User: A phenylalanine sits midway along one helix of this site, between a polar patch and a long hydrophobic stretch. The target is a DUF4231 domain-containing protein from Bradyrhizobium, and the binder is a 67-residue minibinder with two helices.

Target sequence: MADGQSCDTGAEFVARTLSDALRWSRNGQKLWSFANHGSTVCVVVFSATAAVLSQTNASILNQDPKTLATVLSLCVTILSTVQSKLGFERKWVANRMTHSALNRLLIDEKTGADVQDIKEKLKTILDAHDRAVAATGG

Starting binder: SEEELDEAMDEFEKTAAEAIKEIISAILEGKPDSEILKIAIKNFLKVVSALVKGIEAGEEVQAEFHN

Here is the predicted structure of the unmutated complex.
């Protein structure tokens, strides 16, 4: 048997690129899941705090409690708007779908599909990912 | 690196859990609402900062693939 492959062939390049893309999309899925669920936790906790303060009618906390509850509510609104406008959920879903598509492509690669066909499908998957991430859905 | 992303995510979870505990403790202890708000604002800033750091670490990992 020849001494392994001493230079990068088209098949080896495609296989390595597919492996790298799988890791990349998995890390992207982790990132945007964290951003989406982390920002949601922040919104919920601090909204609840603001709601409690806004229901405090005692003279002990007259204008100050309602003013401070308003400040908290504005912070929560800003965070919620950032979450929506930056599209954390959309990016999470895009990375999950890309990772799933890449896994299906990996099955084709390991079962002997034509290297050029794998290359074309990989490009298509990555193009679709870029469009999904850039979408103005938020 | 991926390790830096994972560490940032763990730190966020720890920071968020401590924020929840501190705010809830202050409410249950019957602290004045002005003190509860100070605690809430302090913890909001900490949690948001940790979230941003985690997103920045994750974006560095994503950028390495495109280089």

How should I read the comparisons?

Model: The structures and binding effects come from a structure prediction model, so they are presumably sensible estimates, but none is measured. Each design makes replacements in the template, meaning the best binder so far.

User: What happens with L37A and G58K?

Model: Binder L37 rests against target L68 and L72, while G58 grazes target L31. The pair is predicted to diminish binding, and no reliable pose emerges. Lost hydrophobic contact or crowding by lysine could be responsible.

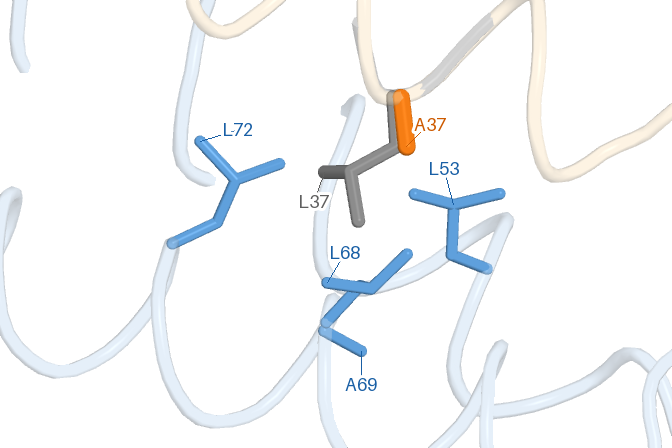
L37A is laid onto the earlier pose, with the old side chain gray, the new one orange, and target L53, L68, A69 and L72 blue. Dashes in these pictures mark polar contacts in a single prediction; a bond that most other predictions lack is treated as absent in the text.

User: How about D6N with M9S?

Model: On the binder's first helix, D6 forms a salt bridge with target K30, and M9 lies against that phenylalanine, target F34. These replacements are predicted to diminish binding. The binder's placement becomes uncertain, perhaps because a charge pair and a hydrophobic contact disappear together.

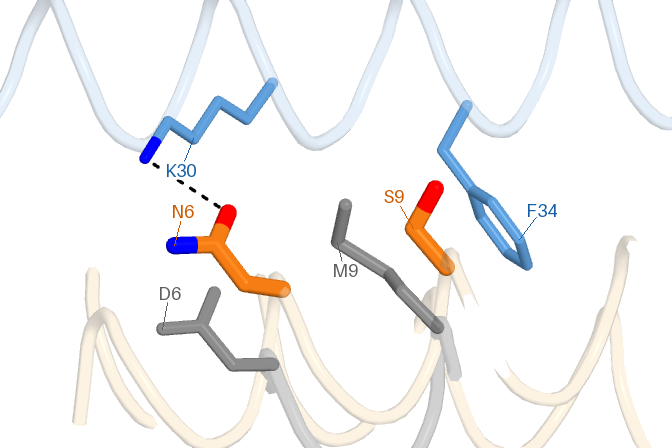
D6N and M9S are shown beside target K30 and F34.

User: And D33S with H66N?

Model: Binder D33 contacts target L53 and L61, and H66, in the binder's tail, brushes target W24. Predicted binding is about the same, so the template stays. S33 meets target T56 and I60 instead, while N66 remains marginal. Simply removing the charge at binder position 33 seems to offer little.

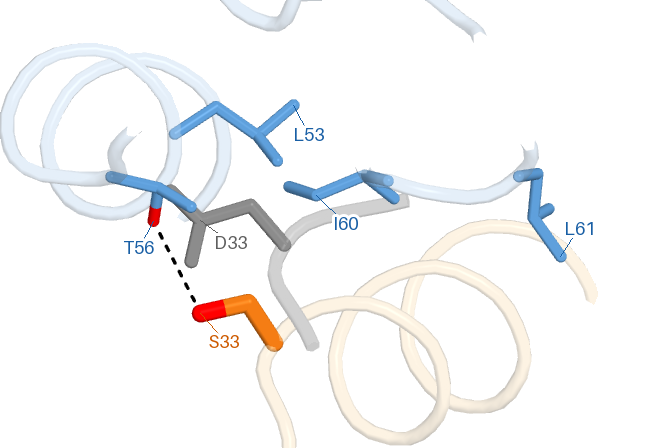
D33S appears with target L53, T56, I60 and L61.

User: What does I41L do?

Model: Binder I41 has no consistent partner in this template. The replacement is predicted to leave binding essentially unchanged and is not kept. Leucine only skims target C75, so reshaping this hydrophobic side chain apparently adds little.

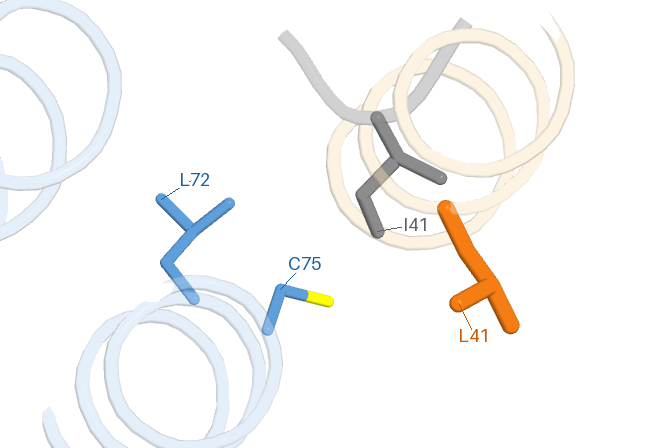
I41L is shown near target L72 and C75.

User: What about L45E with G58A?

Model: Binder L45 makes no lasting target contact, and G58 sits just within reach of target L31. This design is predicted to diminish binding and has no dependable pose. Glutamate might disturb the binder's own packing, or alanine might crowd the target, but the two effects cannot be separated.

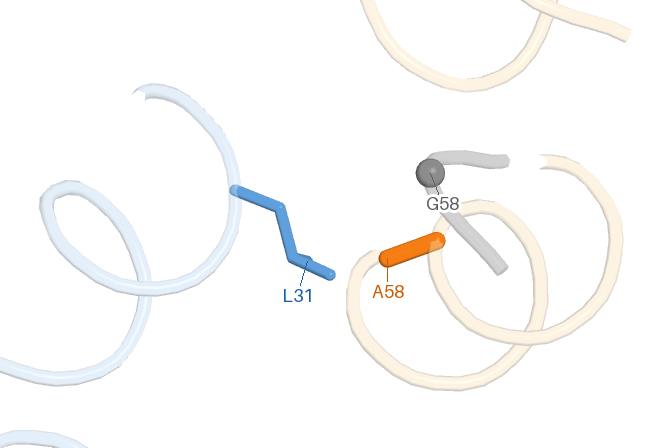
G58A is drawn beside target L31.

User: Suppose the binder takes E2F and L5F.

Model: Binder E2 makes a salt bridge to target R23 and a hydrogen bond to target N27, whereas L5 has no regular partner. Together the replacements are predicted to boost binding, and this design becomes the template. F2 leans on target N27, and F5 covers target K30 and L31. The added packing plausibly outweighs the lost polar bonds.

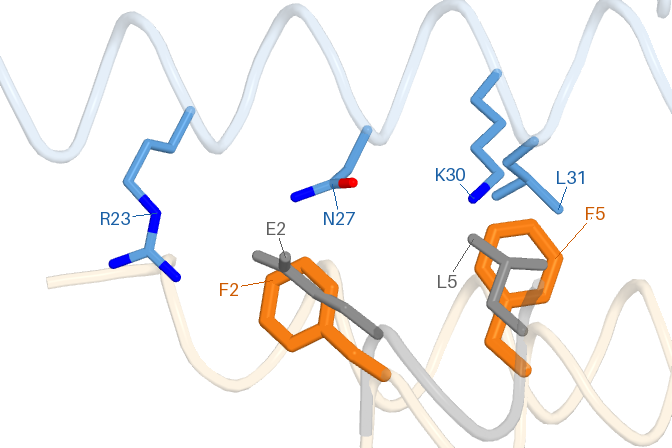
E2F and L5F appear with target R23, N27, K30 and L31.

User: What if F2E then restores the glutamate?

Model: Binder F2 lies against target N27. Reversing it is predicted to boost binding further, giving a template that differs from the start only by L5F. E2 regains its bonds to target R23 and N27, which probably suit a carboxylate better than a ring. The earlier gain therefore traces to binder F5, whose ring likely fits against target L31 and the hydrocarbon stem of target K30.

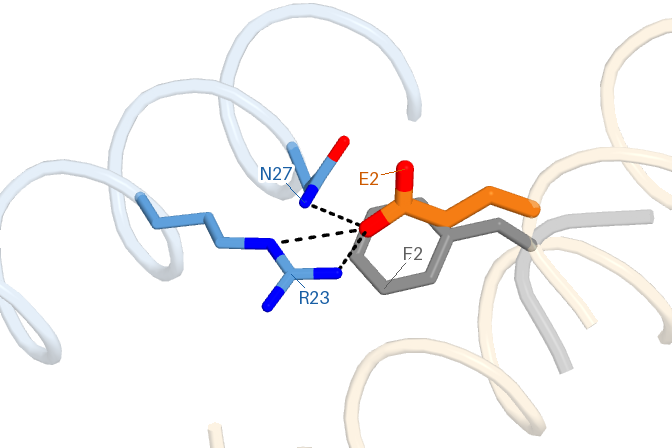
F2E is shown with target R23 and N27.

User: How does D33K fare?

Model: In this template, binder D33 touches target T56. Lysine is predicted to boost binding and is carried forward. It lies along target L53 and T56 and hydrogen bonds to the latter, in a loop. A long hydrocarbon stem ending in a hydrogen bond donor may provide a reach that aspartate and serine lack.

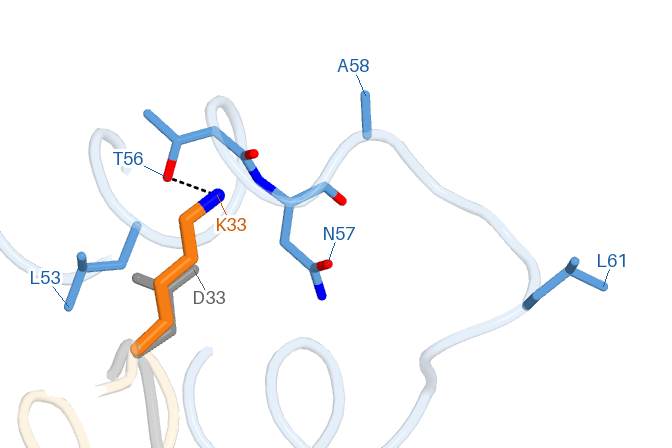
D33K appears among target L53, T56, N57, A58 and L61.

User: And K33L at the same position?

Model: Binder K33 has those contacts with target L53 and T56. Exchanging it for leucine is predicted to diminish binding, so lysine stays. L33 meets target V52 but makes no hydrogen bond, and the binder's first helix loses contacts with target C42, V45 and F46. Hydrophobicity alone seems insufficient beside this loop.

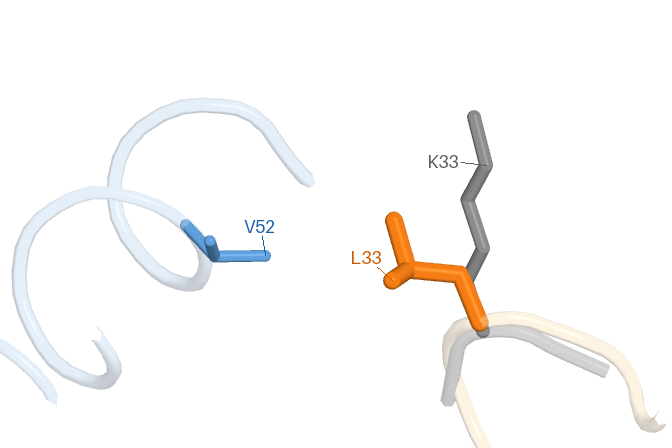
K33L is shown near target V52, with the old binder laid onto the new pose.

User: What comes of E2G with F5R?

Model: Binder E2 bonds to target R23 and N27, and F5 covers target K30 and L31. The combination is predicted to diminish binding sharply. G2 holds no contact, while R5 hydrogen bonds to target N27 but brings its positive charge against target K30. Repulsion, the missing ring and the lost salt bridge could all contribute.

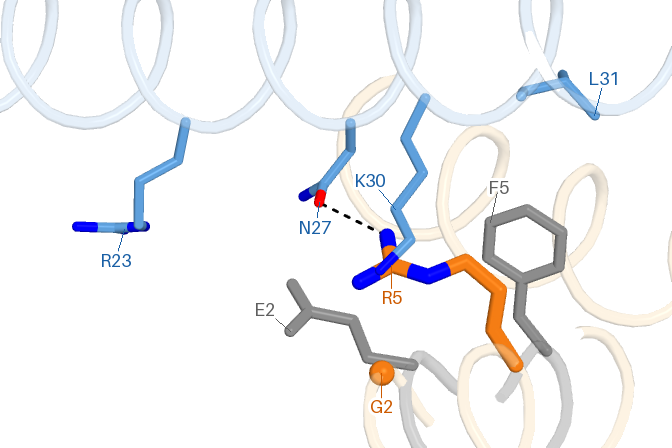
E2G and F5R are drawn with target R23, N27, K30 and L31.

User: What does G58K do by itself?

Model: Binder G58 has only glancing contact with target L31. Lysine here is predicted to diminish binding greatly, leaving no trustworthy pose. Glycine probably allows a close approach that a long side chain obstructs. This replacement might also account for the earlier loss with L37A, though the template differs.

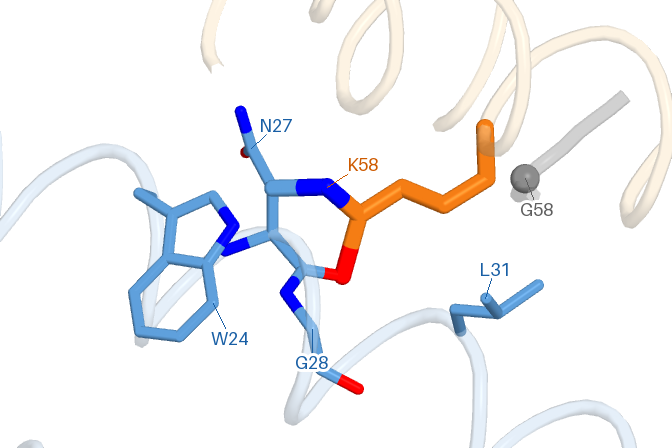
G58K appears with target W24, N27, G28 and L31.

User: What about A19V?

Model: Binder A19 lightly touches target F46. Valine is predicted to boost binding and enters the template. It has no persistent target contact itself, so its contacts do not explain the gain. Elsewhere, binder K33 and L37 pick up target V52, while binder I23 loses target F46.

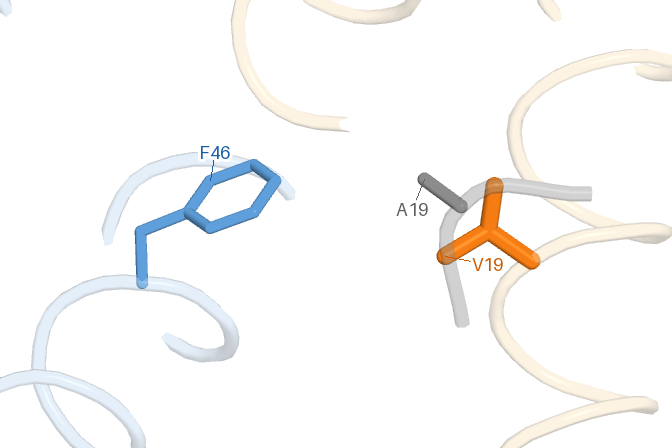
A19V is shown beside target F46.

User: And A16L together with V19A?

Model: Neither A16 nor V19 of the binder steadily touches the target. This pairing is predicted to boost binding, making it the new template. L16 reaches target V41, A19 again brushes target F46, and binder K33 now hydrogen bonds to the backbone of target Q55. Because V19A merely undoes the previous replacement, the advance over the earlier alanine-bearing template belongs to A16L. Leucine likely spans a hydrophobic gap that alanine cannot.

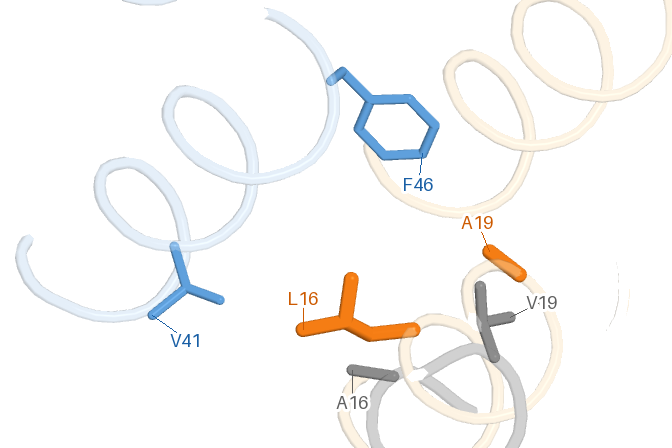
A16L and V19A appear with target V41 and F46.

User: How do L16T and I20K compare?

Model: Binder L16 and I20 sit against target V41 and V45, respectively. Replacing both is predicted to diminish binding by a wide margin. Neither new residue keeps a stable contact, and the binder shifts. The two target valines, a helical turn apart, presumably offer little to a short polar side chain or a charged one.

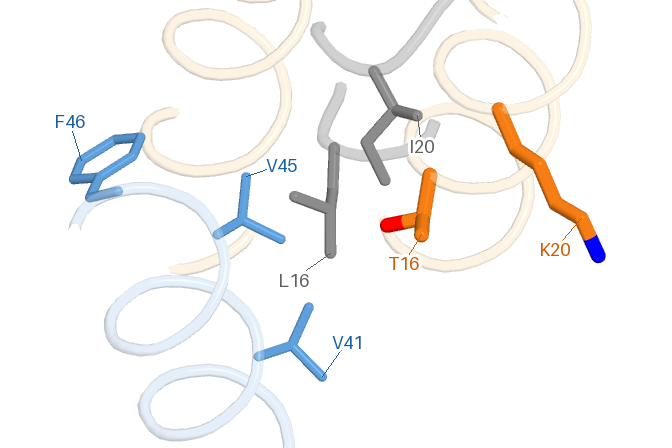
L16T and I20K are drawn near target V41, V45 and F46.

User: What happens with L51Q and Q62G?

Model: Binder L51 nestles against target F34, G38 and S39. Binder Q62 touches target N27 and hydrogen bonds to the backbone of target G28. The design is predicted to diminish binding severely and cannot be placed with confidence. Burying a polar amide in place of leucine may be costly, while glycine removes a bonding side chain and may loosen the helix. Either could dominate.

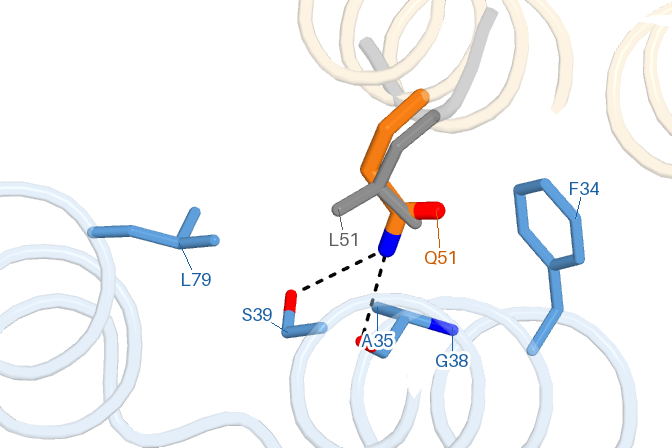
L51Q is shown among target F34, A35, G38, S39 and L79.

User: What about I55W?

Model: Binder I55 fits among target L31, F34, A35 and F88. Tryptophan is predicted to diminish binding substantially. The pose moves, and the ring only skims target L31, W32, F34 and A35. It is probably too bulky for the hollow that isoleucine occupies.

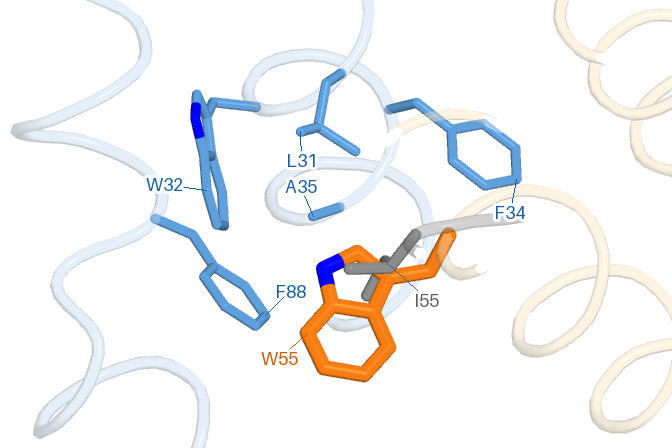
I55W appears with target L31, W32, F34, A35 and F88.

User: And M9F with A40M?

Model: Binder M9 contacts target K30 and F34, while A40 just reaches target F46, T49 and L72. Together these are predicted to diminish binding steeply. F9 retains only target F34, M40 presses on target T49, and the binder shifts, losing its bond to target Q55. Extra bulk may push the helices apart, though neither replacement is tested alone.

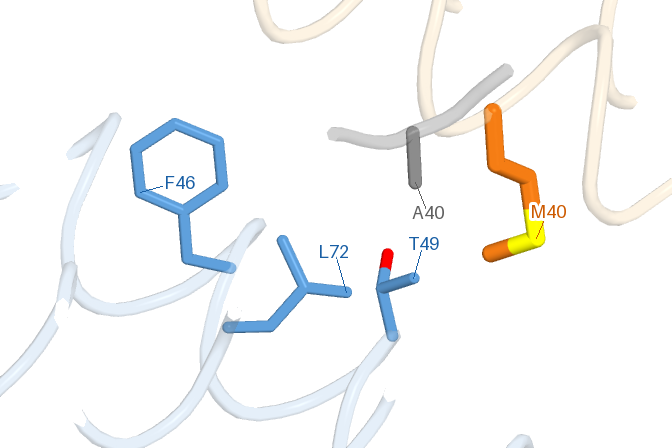
A40M is drawn with target F46, T49 and L72.

User: Which design is best overall?

Model: It is the template carrying L5F, A16L and D33K, which together are predicted to boost binding greatly over the start. Its interface is modelled with confidence.

Final binder: SEEEFDEAMDEFEKTLAEAIKEIISAILEGKPKSEILKIAIKNFLKVVSALVKGIEAGEEVQAEFHN

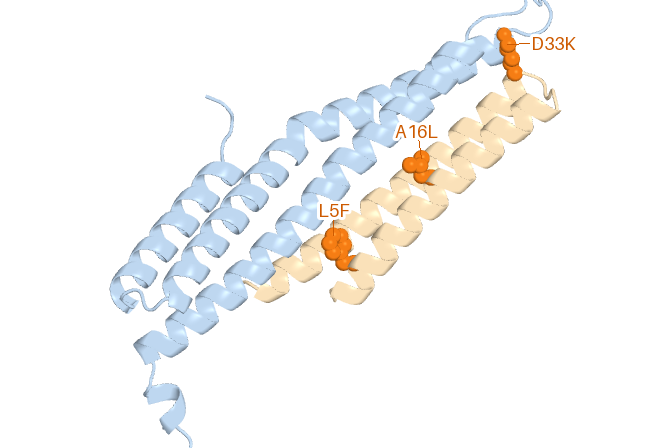
The final complex shows the target in pale blue and the binder in pale orange, with side chains that differ from the start as orange spheres.

User: So what does this target want from a binder?

Model: The predictions favor a long hydrophobic face with carefully sized side chains. On the binder's first helix, that means an aromatic ring at position 5 for target K30 and L31, and aliphatic residues at 16 and 20 for target V41 and V45. Binder M9, F12, L51 and I55 surround target F34. Farther along, binder L37 and I41 meet target L68, and binder F44 sits among target C42, F46, C75 and L79, although no design varies it.

Polar groups are favored toward the ends of that face: lysine at binder position 33 for the loop around target Q55 and T56, acidic residues at binder positions 2 and 6 near target R23 and K30, and binder Q62 for the backbone of target G28. Support for binder positions 6, 9, 20, 37, 51 and 62 rests only on contacts and paired replacements.

The predictions argue against tryptophan at binder position 55 and lysine at 58, where space appears tight. Less directly, they discourage polar residues within the hydrophobic face, a positive charge beside target K30, and added bulk at binder positions 9 and 40 together.